Client: My target is a Peptidase M23 domain-containing protein from Gammaproteobacteria, possibly just one domain of it: MGQRCWVWPANGKVILPYSTAEGGNKGIDIAGARGTPVYAAGAGKVVYVGNQLRGYGNLIMIKHNEDYITAYAHNDTMLVNNGQSVKAGQKIATMGSTDAASVRLHFQIRYRATAIDPLRYLPPQGSKPKC

The starting design is a 94-residue minibinder: DNIERFSIRAKAKNVQMLEFELDDGNPILMFFFELKDGDDLIIIIDKDRKRVIMQLLRGDGTTISRSFELFSFEVTVDDDGDVSLRLLIRLLNQ

Modelled complex:
Amino acid sequence: MGQRCWVWPANGKVILPYSTAEGGNKGIDIAGARGTPVYAAGAGKVVYVGNQLRGYGNLIMIKHNEDYITAYAHNDTMLVNNGQSVKAGQKIATMGSTDAASVRLHFQIRYRATAIDPLRYLPPQGSKPKC
Amino acid sequence: DNIERFSIRAKAKNVQMLEFELDDGNPILMFFFELKDGDDLIIIIDKDRKRVIMQLLRGDGTTISRSFELFSFEVTVDDDGDVSLRLLIRLLNQ
Repeated sequence: MGQRCWVWPANGKVILPYSTAEGGNKGIDIAGARGTPVYAAGAGKVVYVGNQLRGYGNLIMIKHNEDYITAYAHNDTMLVNNGQSVKAGQKIATMGSTDAASVRLHFQIRYRATAIDPLRYLPPQGSKPKC
Repeated sequence: DNIERFSIRAKAKNVQMLEFELDDGNPILMFFFELKDGDDLIIIIDKDRKRVIMQLLRGDGTTISRSFELFSFEVTVDDDGDVSLRLLIRLLNQ
């Protein structure tokens, strides 16, 4: 199995799940208090830090390999820069409400450009990743 | 008269293309090209506003960013998944 080892990018309740319906969520939204740590879901290189995509707020994107990019939206403070290498579980941001109705993390996994359901790949909440 | 042609070709393993829909329905295309020597080139295309942002992330951590007016673009993906992107653009900064 060539499946990646993913860790949860934030502690909190999933308040909006992934959906393939038109207009549906392209990832999951995780609720939390402002300032909740946001972690890299896997090791990789930061390839975008910015706020140029309206509706995403303060956005980080991490390229993990030729197949996977993850995105972390609505952040309050961003703690990493473009080009920076990160490890799985490294704190990269704090949770905020930039371009969002409430404090949350919007998290996407892109497999060869296609948004996929993070809940199918993340370990059960509260379990220890076995990586 | 400062209209320029820019083109880049990459093997499938060296490029990812993502589409984001903004809050007003405006599509943004983002290309992530892995270059030689650990450099990355990020190209962000806003079709509705006719703008392109190019960001070069050097292996040493330095970043260069330029913004352009977009006149046209063409994306070609061949049977092997290799990507060719061609742009007709003009630098926006003075």

How does it sit?

Consultant: All structures and binding effects here are computed predictions, not measurements. The binder lays a sheet against the target, with its L18, F20, M30, F32 and I44 covering target V47, Y48, L53, M61 and I69. Around them, binder D24, E34 and D40 form salt bridges with target R54, K63 and K45, respectively.

Client: Binder I44 rests against target Y48. What does I44V do?

Consultant: It ranks lower than the start. Valine only grazes target Y48 and L53, so the missing methyl group probably matters for reach.

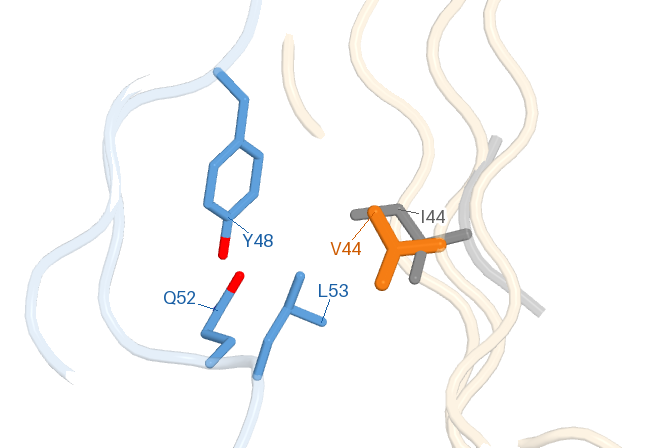
I44V beside target Y48, Q52 and L53, with the old side chain gray, the new one orange and target residues blue. In every panel, a dashed line is a polar contact in that particular model; a bond that most other predictions lack is treated as absent in the text.

Client: And I42Y, where the isoleucine just brushes target V47?

Consultant: That scores far below the start. No reliable pose emerges, so there are no contacts to explain it; tyrosine may simply be too large.

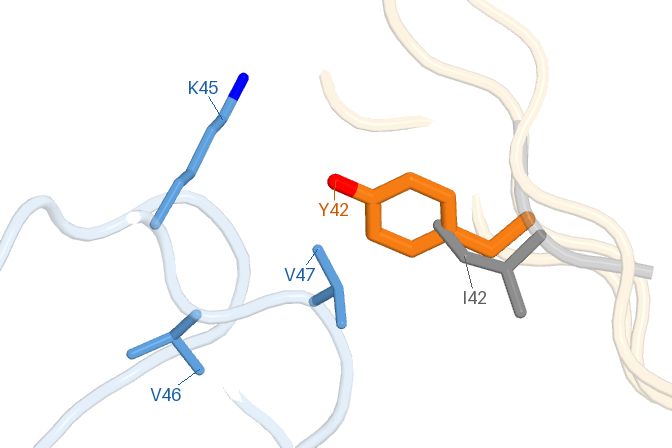
I42Y with target K45, V46 and V47.

Client: Binder Q16 touches target I69 and hydrogen-bonds to the backbone of target N65 and E66. What about Q16E?

Consultant: The variant ranks lower. Glutamate forms a salt bridge with target K63, but binder L22, M30 and F32 each lose some packing, which may outweigh it.

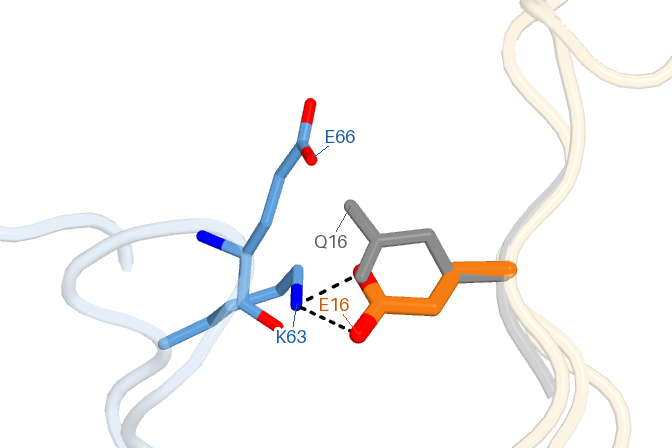
Q16E near target K63 and E66, with the old binder overlaid on the new pose.

Client: How does M30F fare? The methionine lies against target Y48, L53 and M61.

Consultant: It scores about level with the start, which remains the current lead. Phenylalanine meets the same residues, suggesting that either hydrophobic side chain can fill this space.

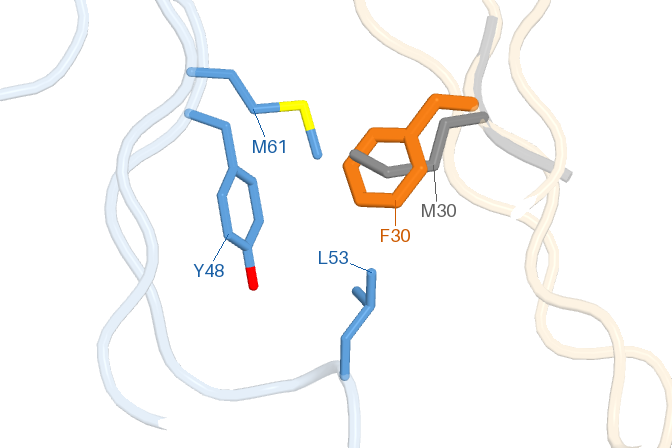
M30F among target Y48, L53 and M61.

Client: Take M17E+D24L+R49D. Binder M17 grazes target A113, while binder D24 pairs with target R54 and binder R49 sits near that same positive charge.

Consultant: Together they rank lower. The pose changes: binder L24 meets target Q52, and the new acids find no stable partner. Losing the salt bridge may hurt, but no substitution can be singled out.

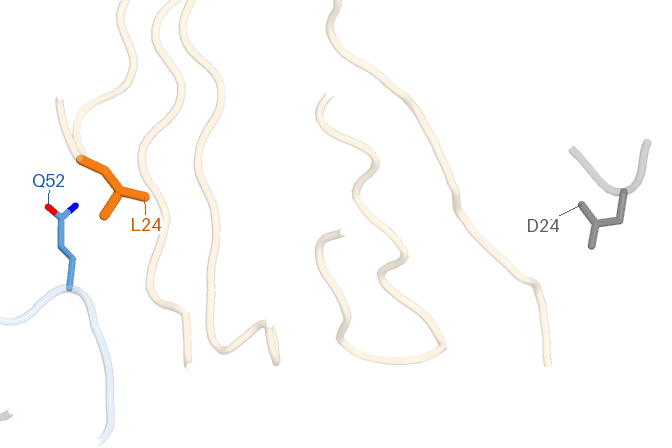
D24L near target Q52, with the old binder overlaid on the new pose.

Client: Binder L57 contacts target V47 and N82. What happens with L57I?

Consultant: The ranking hardly moves, and leucine stays. Isoleucine keeps target V47 but not N82, so the latter contact seems dispensable.

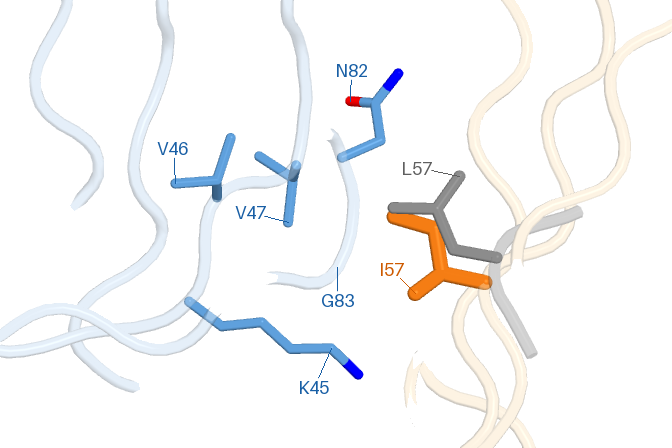
L57I with target K45, V47, N82 and G83.

Client: What about L18F? The leucine nestles against target I69, R110 and A113.

Consultant: It scores below the start. The ring keeps those partners, but binder F20 and L22 lose target L53. Extra bulk here may disturb packing farther along the strand.

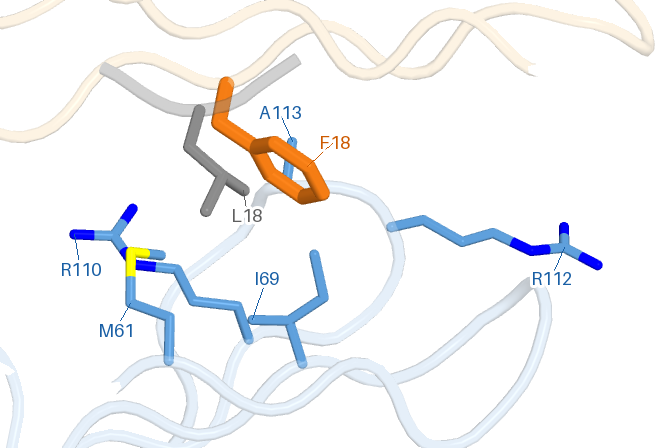
L18F among target I69, R110 and A113.

Client: Binder R49 is close to the like-charged target R54. How does R49W alone do?

Consultant: It ranks lower. Tryptophan removes the like-charge pairing and lies against target R54, so the contacts do not explain the drop.

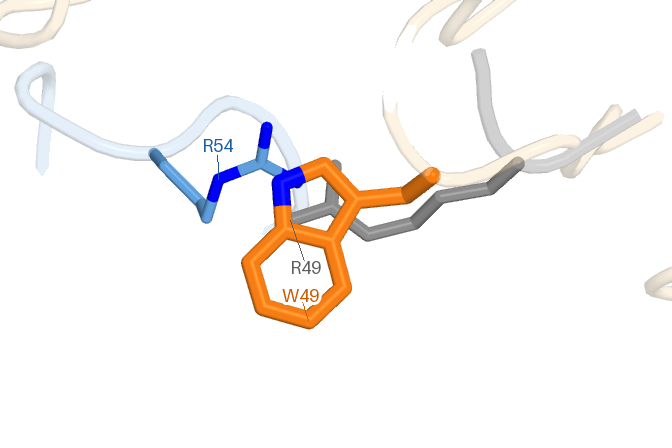
R49W beside target R54.

Client: And D23K, in a loop where the aspartate touches target G55?

Consultant: This scores above the start and becomes the current lead. Lysine has no lasting target contact, but binder I28 gains target R54 and binder I44 gains target L53, while some other contacts lapse. The benefit may be indirect, through how the loop settles.

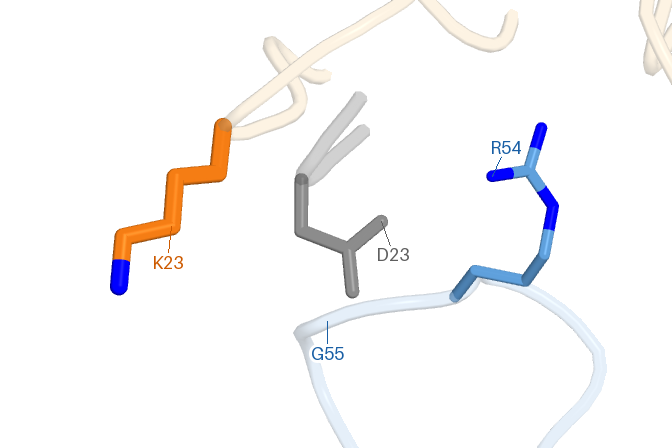
D23K near target R54 and G55.

Client: Consider L18Y+M30L+D40Q. Binder L18 touches target R110 and A113, binder M30 covers target Y48, L53 and M61, and binder D40 pairs with target K45.

Consultant: The variant ranks far lower than the current lead. The pose shifts, with tyrosine reaching target I69, R112 and the E66 backbone. Leucine keeps only target M61, and glutamine loses the salt bridge. Any of these could contribute.

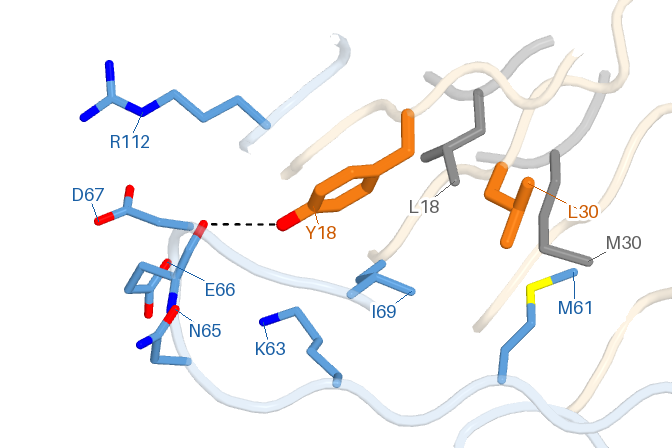
L18Y+M30L with target M61, E66, I69 and R112.

Client: What of E34K+R49Q+I53L? Binder E34 now only skims target K63, binder R49 lies against target R54, and binder I53 meets target Q52.

Consultant: It scores far below the current lead. Lysine finds no steady partner, glutamine stays against target R54, and leucine just brushes target Y48 and Q52. A positive charge near target K63 is a plausible cause, though it is not isolated.

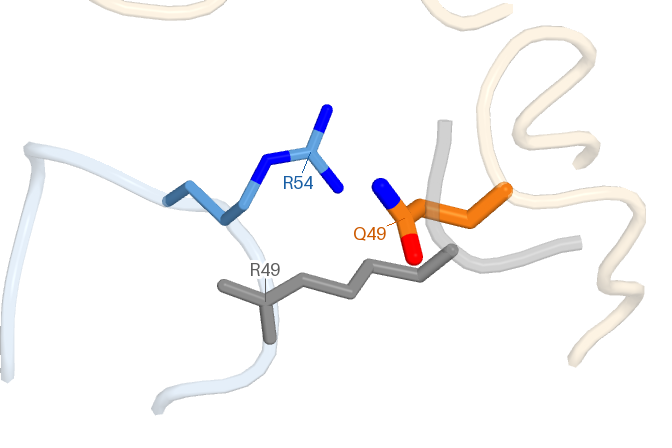
R49Q beside target R54.

Client: With D23K in place, binder I44 contacts both target Y48 and L53. How does I44V do here?

Consultant: Here it ranks far lower. Valine retains only a glancing contact with target L53, again suggesting that this position needs isoleucine's reach.

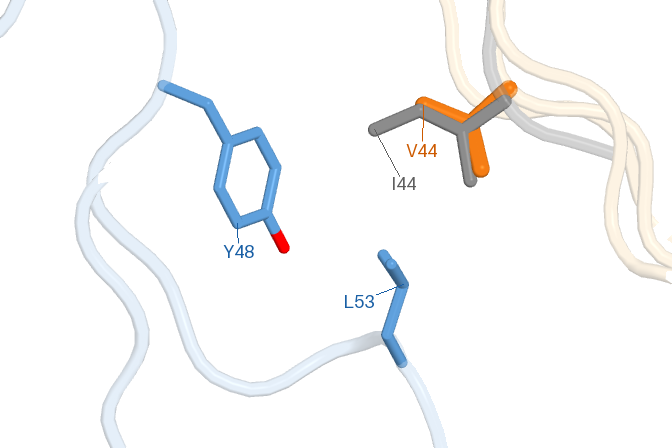
I44V with target Y48 and L53.

Client: Binder R58 has no consistent target contact. Does R58K matter?

Consultant: The score is essentially unchanged, so arginine stays. Lysine scarcely reaches target K45, as might be expected of a peripheral position.

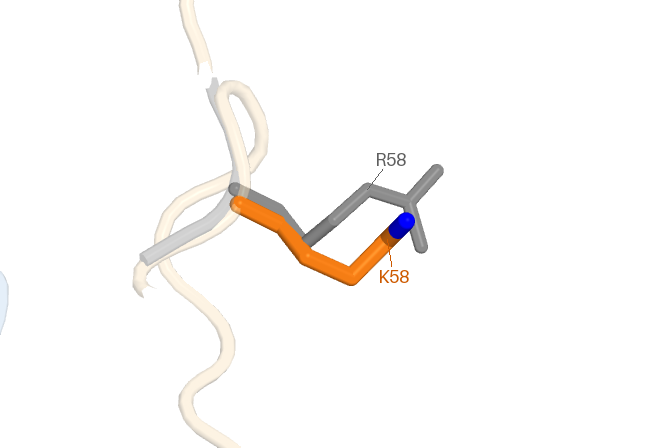
R58K, with no target residue close enough to draw.

Client: And L18I, where the leucine rests on target R110 and A113?

Consultant: It ranks alongside the current lead and is not kept. Isoleucine holds both contacts and adds target I69. The site appears to accept an aliphatic side chain more readily than a ring.

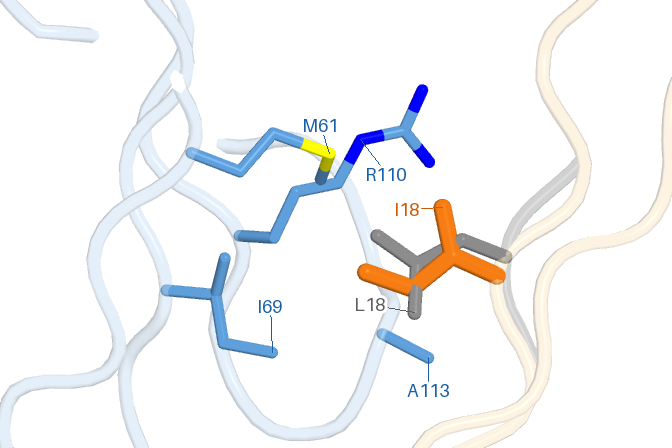
L18I among target M61, I69, R110 and A113.

Client: Binder F32 covers target V47, M61 and I69. What does F32I do?

Consultant: It ranks higher, joining D23K in the current lead. Isoleucine only lightly touches target V47 and I69, while binder E34 regains its salt bridge with target K63. A smaller side chain may let that pair approach more closely.

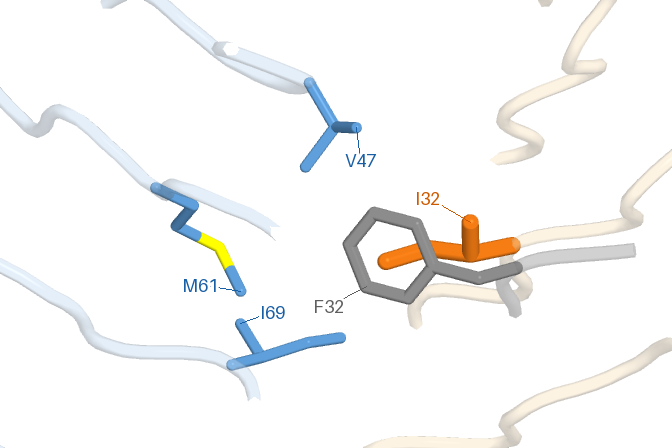
F32I with target V47, M61 and I69.

Client: How about Q16L+Q55N+R58K? Binder Q16 touches target I69 and hydrogen-bonds to the backbone of target E66 and A113. Binder Q55 skims target V47, Y48 and N82, and binder R58 has no stable partner.

Consultant: The variant scores about even with the current lead and is set aside. Leucine lies against target I69 and R112, asparagine grazes target Y48, and lysine stays free. New packing may offset the lost hydrogen bonds.

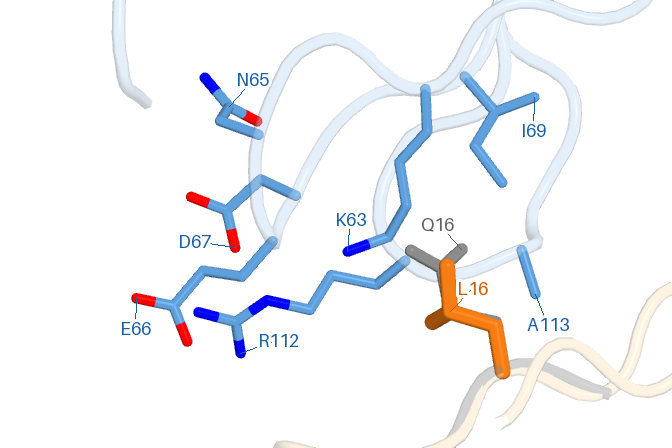
Q16L near target E66, I69, R112 and A113.

Client: Binder I53 leans on target Q52. What about I53V?

Consultant: There is little difference in rank, and isoleucine remains. Valine still reaches target Q52, so the extra methyl group seems unnecessary here.

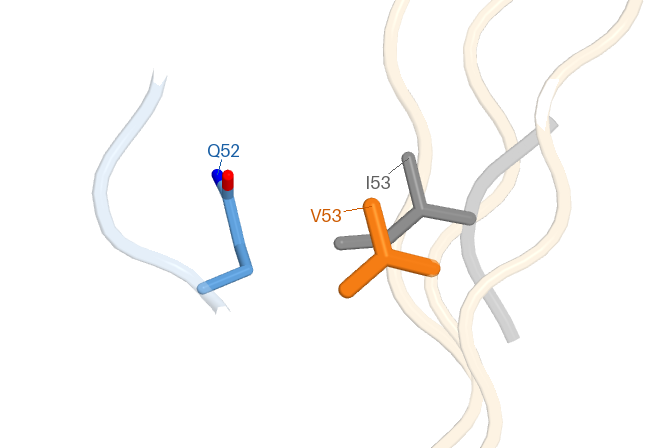
I53V beside target Q52.

Client: And E34D+D48A+R49G? Binder E34 pairs with target K63, while binder D48 brushes target R54 and binder R49 presses against it.

Consultant: This scores above the current lead, and all three are kept. Aspartate preserves the salt bridge, while alanine and glycine make no steady target contact. Binder E21 gains a backbone-to-backbone hydrogen bond with target R54, though binder E19 loses its bond to target R110. Less crowding and repulsion around target R54 may help, but the credit cannot be divided.

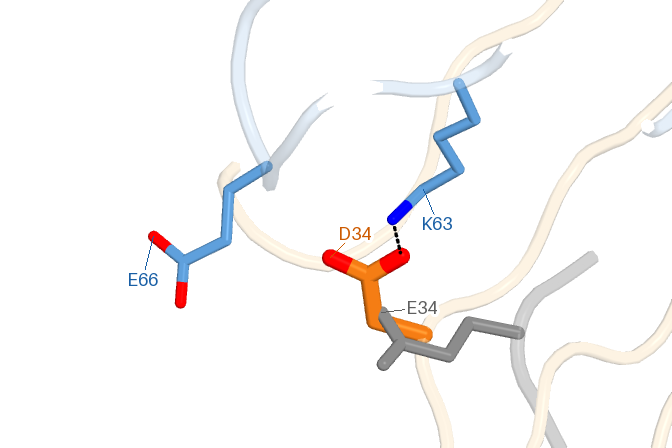
E34D near target K63 and E66.

Client: Which design comes out best overall?

Consultant: The one carrying D23K+F32I+E34D+D48A+R49G, which ranks far higher than the start and has a confidently predicted interface: DNIERFSIRAKAKNVQMLEFELKDGNPILMFIFDLKDGDDLIIIIDKAGKRVIMQLLRGDGTTISRSFELFSFEVTVDDDGDVSLRLLIRLLNQ

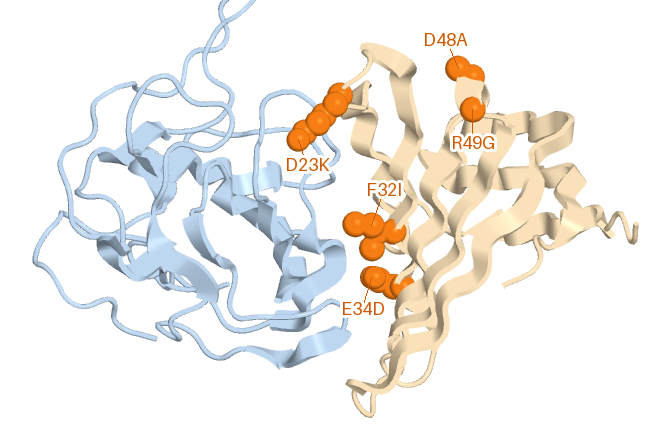
The final complex, with the target pale blue, the binder pale orange and side chains that differ from the start as orange spheres.

Client: So what does this target want from a binder?

Consultant: The predictions favor a hydrophobic sheet face with carefully sized side chains. Binder F20 covers target L53, Y56 and M61. Around it, the binder does best with leucine or isoleucine at 18, methionine or phenylalanine at 30, and isoleucine at 32, 42 and 44.

At the rim, they favor acids at binder 34 and 40, facing target K63 and K45. In the final model, binder E21 pairs with target R54, while binder Q16 and K23 hydrogen-bond to the target backbone. Small residues suit binder 48 and 49, at least together with E34D, and binder 53, 57 and 58 tolerate conservative substitutions.

On the binder, the predictions argue against phenylalanine at 18, tyrosine at 42, valine at 44, glutamate at 16 and tryptophan at 49. Removing the acids at 24, 34 or 40 also looks risky, although that evidence comes only from combined substitutions.